Nanobody replacements against a prophage protein

A phenylalanine on a strand, near a glutamate and an arginine, marks the site studied on this prophage protein from Gammaproteobacteria. All structures and outcomes here are computed predictions and may not reflect real binding.

Target sequence: MIVPVDVNRDEHGYWTHPALTRSGCETPAELCYWLRTHGLECFVMTMRDEATEAFAAGFTDEAPDARGWLLEPPDNDGWFLGSVHDTSDGPVCYWFRNTTKA

Starting nanobody: QVQLVESGGGLVQVGGSLRLSCVVSGSIADVGALGWYRQAPGKRREMVADIFASGRTKYAGSVKGRFTISRDNAKKTSYLQMNNVKPEDTGVYYCRLNILRFYWGQGTQVTVSS

Residues are numbered sequentially along each chain, without an antibody numbering scheme. Every replacement is in the binder and is judged against the parent sequence, the best design so far.

Trial 1. How does D50F in CDR2 affect predicted recognition of the target? Result: Recognition suffers greatly. The binder's Asp50 rests against the target's Phe43, but with phenylalanine there, no reliable complex emerges. A second ring might seem a natural partner, yet it may not fit.

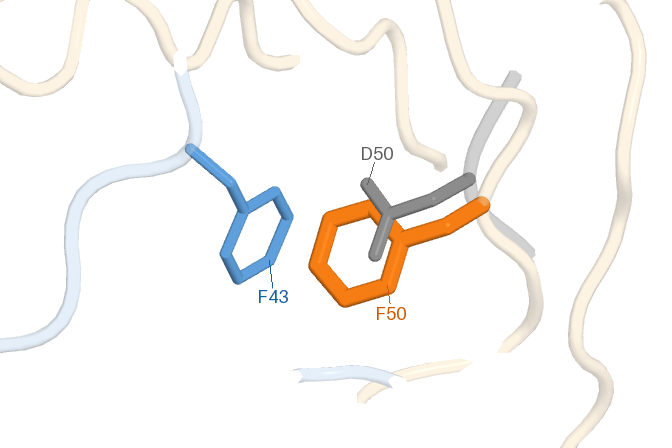
D50F beside target Phe43, with the old side chain gray, the new one orange and target residues blue. The close-ups each come from a single predicted structure, whose polar contacts are dashed; the text goes by what most predictions agree on, which may be fewer bonds.

Trial 2. Is the R56D variant, also in CDR2, predicted to bind more strongly? Result: Yes, and it becomes the parent sequence. The binder's Arg56 forms salt bridges with the target's Glu41 and Asp77 but lies near its positive Arg97. Asp56 instead bridges to Arg97, which apparently outweighs the lost pairs and its own closeness to the negative Asp77.

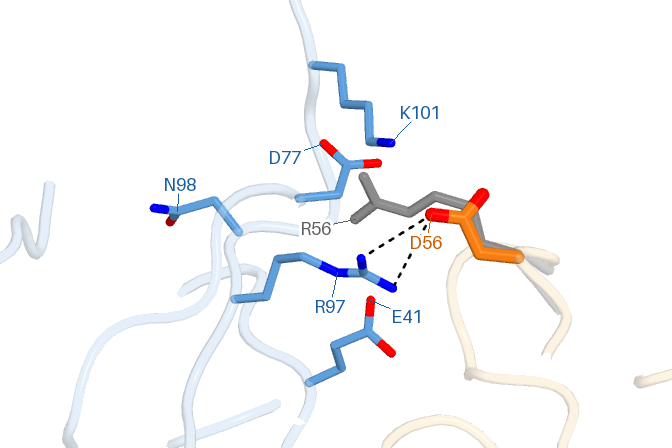
R56D with target Glu41, Asp77 and Arg97.

Trial 3. Do V31K and F52K weaken or strengthen the modelled association? Result: They weaken it sharply, leaving its geometry uncertain. In CDR1, Val31 touches the target's Arg36 and hydrogen-bonds backbone to backbone with its Cys42. In CDR2, Phe52 lies against the target's Phe43, Pro74 and Trp79. Lysine could be repelled at the first spot or poorly suited to the nonpolar second.

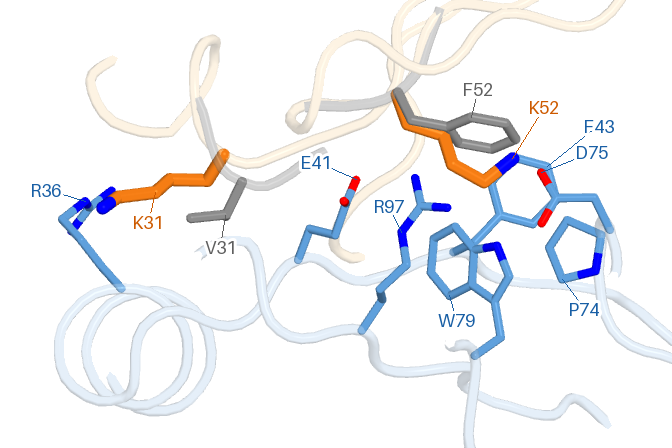
V31K and F52K, laid onto the parent's pose, with target Arg36, Phe43, Pro74 and Trp79.

Trial 4. What is the net effect of F52H on predicted binding? Result: A large loss, with no dependable placement of the binder. Histidine keeps a ring, but a smaller, more polar one that probably suits the target's Phe43, Pro74 and Trp79 less well.

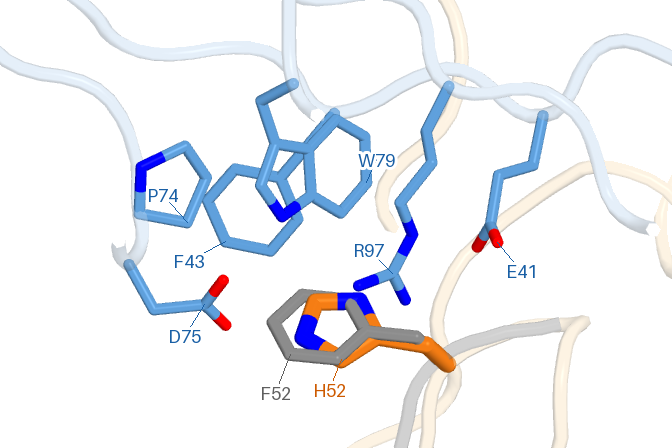
F52H with target Phe43, Pro74 and Trp79.

Trial 5. How do D50Y, D56A and N98S affect predicted recognition? Result: It suffers badly, and no clear binding arrangement remains. Alanine cannot keep the salt bridge to the target's Arg97. In CDR3, Asn98 contacts the target's Phe43 and Val44 and hydrogen-bonds to the Val44 backbone, which serine may be too short to reach. Tyr50 adds bulk, so all three are suspects.

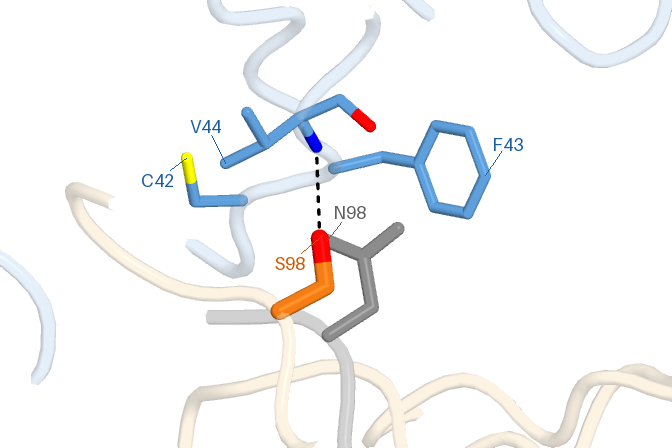
N98S with target Cys42, Phe43 and Val44.

Trial 6. Is the variant with S27Q, D30E and A53G expected to bind more strongly? Result: No, more weakly. In CDR1, Gln27 loses the backbone hydrogen bond to the target's Arg36, and Glu30 only grazes that arginine where Asp30 forms a salt bridge. Gly53 keeps a backbone hydrogen bond to the target's Glu41 but loses the packing. The binder's Ile28 and Val31 also lose contacts, suggesting that CDR1 loosens.

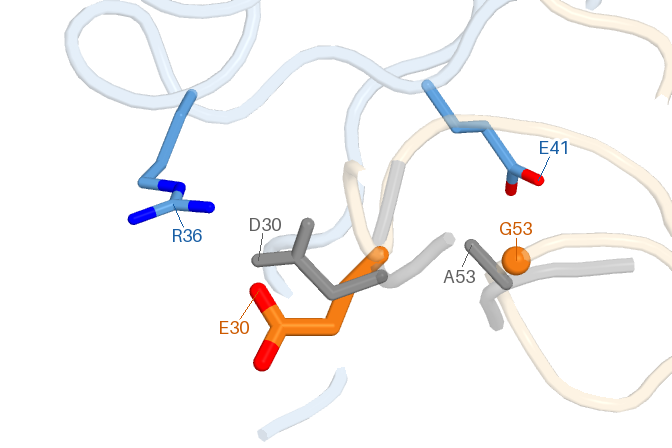
D30E and A53G with target Arg36 and Glu41.

Trial 7. Do D50N, S54D and D56E weaken or strengthen the predicted association? Result: They weaken it greatly, and the binder finds no convincing position. Ser54 hydrogen-bonds to the target's Glu41 and Arg97, so aspartate there might be repelled by Glu41. The longer Glu56 or neutral Asn50 could also contribute.

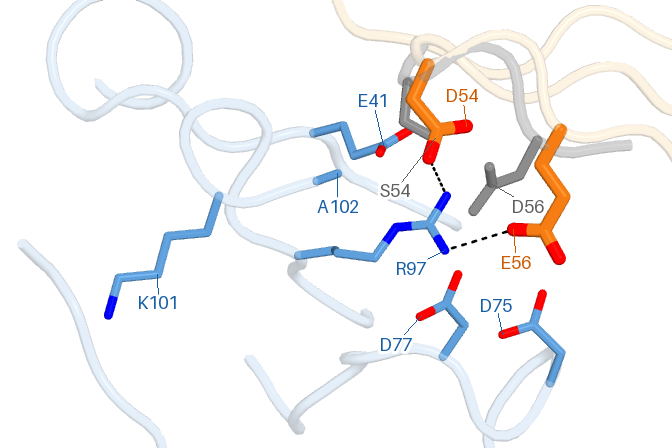
S54D and D56E with target Glu41, Asp77 and Arg97.

Trial 8. What net effect do D30G, D50N and F52L have on computed binding? Result: A heavy loss, without a trustworthy complex. Glycine gives up the salt bridge to the target's Arg36, leucine removes the ring beside its Phe43 and Trp79, and position 50 loses its charge. Their shares cannot be separated.

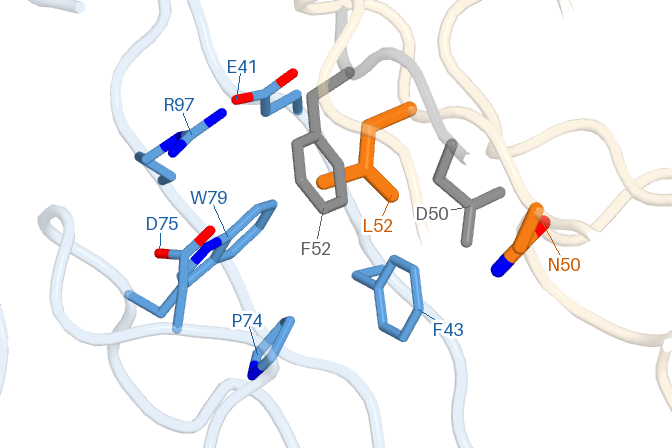
D50N and F52L with target Phe43, Pro74 and Trp79.

Trial 9. What does D50P do to predicted recognition? Result: Recognition suffers, and the docking becomes uncertain. In this parent sequence Asp50 only brushes the target's Phe43, so contacts do not explain the loss. With phenylalanine also unfavorable, aspartate may help maintain the binder's own shape.

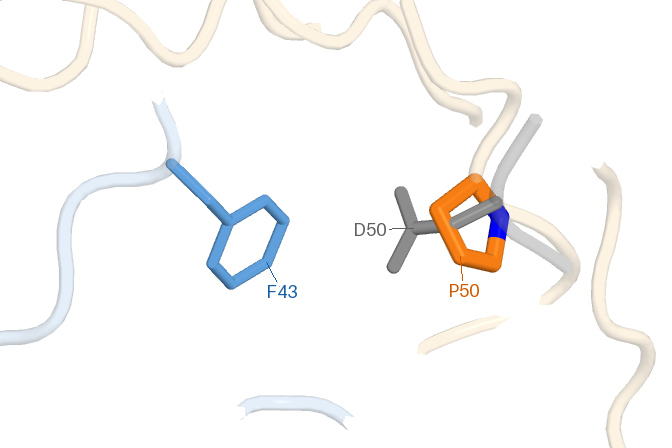
D50P beside target Phe43.

Trial 10. Is the variant with I28P in CDR1 and I99L in CDR3 predicted to bind more strongly? Result: Yes, and both are carried forward. Each position still touches the target's helical Cys32, although Leu99 drops the contact with its Cys42 and the binder's Ser27 loses its bond to target Arg36. These contacts do not account for the gain; proline may stiffen the loop.

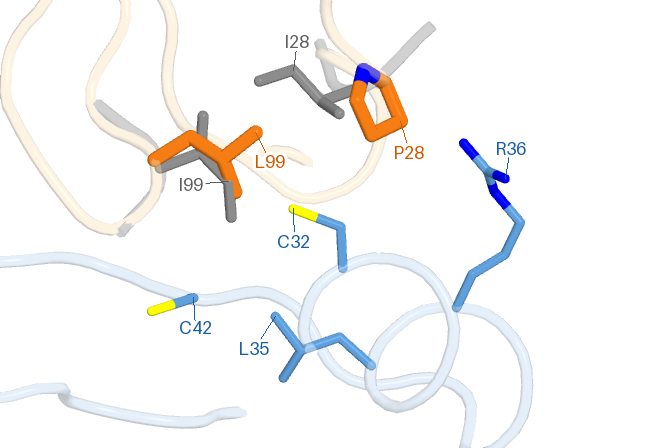
I28P and I99L with target Cys32, Arg36 and Cys42.

Trial 11. Do P28Y, A33M and L100W weaken or strengthen the modelled association? Result: They weaken it severely, leaving no credible arrangement. The binder's Pro28 meets target Cys32, its Ala33 meets target Phe43, and its Leu100 nestles among target Pro28, Leu31, Cys32 and Tyr94. All three grow larger, so crowding is plausible.

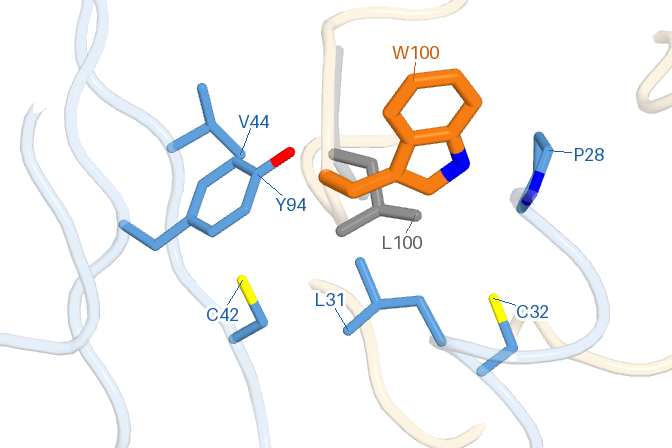
L100W with target Pro28, Leu31, Cys32 and Tyr94.

Trial 12. What is the net effect of L100K on predicted binding? Result: A net loss. Lysine keeps contact with the target's Pro28 and Leu31, reaches its Thr27 and hydrogen-bonds to its Glu26 backbone, but no longer packs against its Cys32 and Tyr94. A backbone bond to Tyr94 and new contacts elsewhere apparently cannot make up for leucine's nonpolar fit.

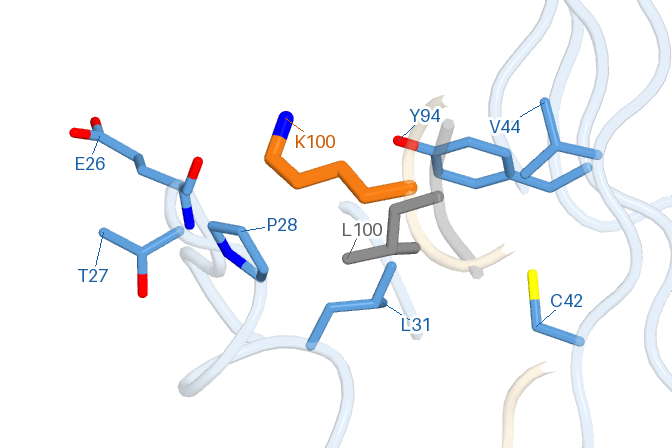
L100K with target Glu26, Pro28, Leu31 and Tyr94.

Trial 13. How do P28I, L34M and D56R affect predicted recognition? Result: It suffers greatly. Ile28 touches the target's Cys32 and Arg36, while position 34 makes no lasting contact either way. Arg56 pairs with the target's Asp77 but forfeits salt bridges to its Arg97 and Lys101 and again puts like charges together. That agrees with trial 2, though this replacement is not isolated here.

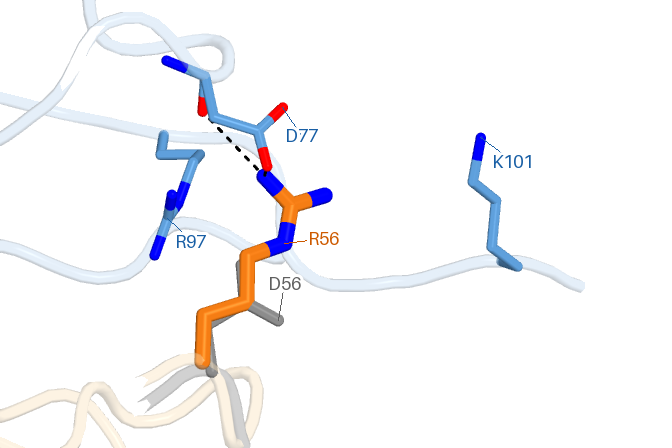
D56R with target Asp77, Arg97 and Lys101.

Trial 14. Is the variant with A29V, F52Y and F102L expected to bind more strongly? Result: Yes, and it becomes the parent sequence. Position 29 has no stable contact before or after. Tyr52 keeps a ring against the target's Phe43 and Trp79 but leaves its Pro74, while Leu102 in CDR3 keeps the target's Thr46 and leaves its Val44. The source of the gain is not evident from the contacts.

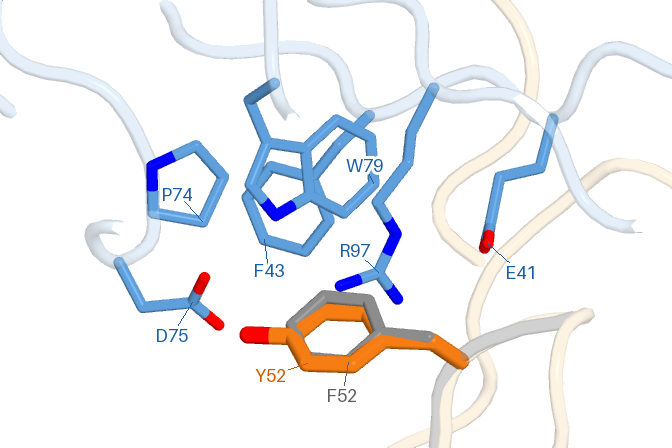
F52Y with target Phe43, Pro74 and Trp79.

Trial 15. Do Y52K and L102E weaken or strengthen the predicted association? Result: They weaken it sharply. Lys52 still touches the target's Phe43 and Trp79, but without a ring. Glu102 trades packing on the target's Thr46 for likely repulsion from its Asp49. The binder's Lys58 also loses its hydrogen bond to the target's Pro74 backbone.

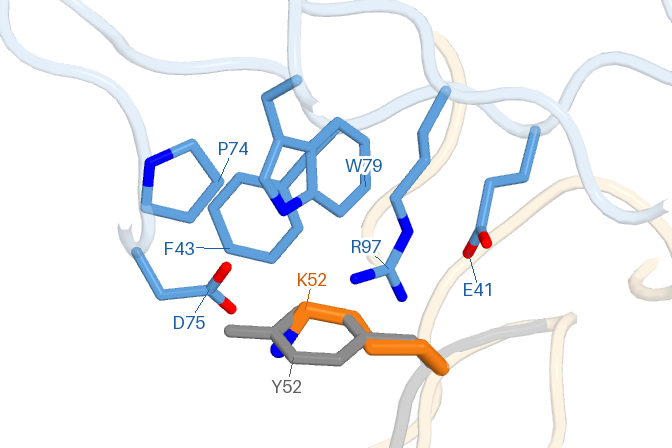
Y52K with target Phe43, Pro74 and Trp79.

Trial 16. What net effect do V31Y, A33V and L99V have on computed binding? Result: A large loss. Tyr31 touches the target's Cys32 but abandons its Leu35 and Arg36 and the backbone pairing with its Cys42. Val33 still meets target Phe43, while the shorter Val99 loses target Cys32. Together they seem to spoil the fit beside the helix.

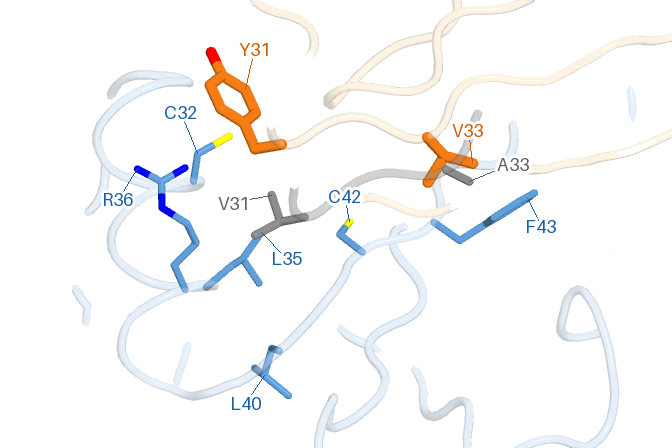
V31Y and A33V with target Cys32, Leu35, Arg36, Cys42 and Phe43.

The best design comes from trial 14 and carries I28P, A29V, F52Y, R56D, I99L and F102L. Its predicted binding is far better than at the start, with moderate confidence in the interface.

Final nanobody: QVQLVESGGGLVQVGGSLRLSCVVSGSPVDVGALGWYRQAPGKRREMVADIYASGDTKYAGSVKGRFTISRDNAKKTSYLQMNNVKPEDTGVYYCRLNLLRLYWGQGTQVTVSS

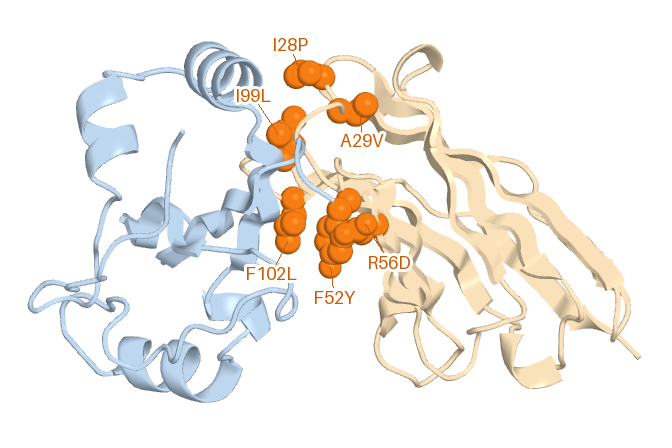
The final complex, with the target pale blue, the binder pale orange and side chains that differ from the start as orange spheres.

The predictions favor tyrosine or phenylalanine at binder position 52, against the target's Phe43 and Trp79, with Ala33 and Asn98 also meeting Phe43. Along the target's helix they favor nonpolar side chains of modest size: the binder's Val31, Leu99 and Leu100. The preferred polar contacts join binder Asp56 to target Arg97, binder Asp30 to target Arg36, and binder Ser54 to target Glu41 and Arg97. Backbone hydrogen bonds with the target's Cys42 and Val44 complete the fit.

Single replacements argue for keeping the binder's Asp50 and avoiding histidine at 52, arginine at 56 and lysine at 100. More tentatively, combined replacements argue against extra bulk at 28, 31, 33 and 100, lysine at 31 or 52, and acids at 54 or 102.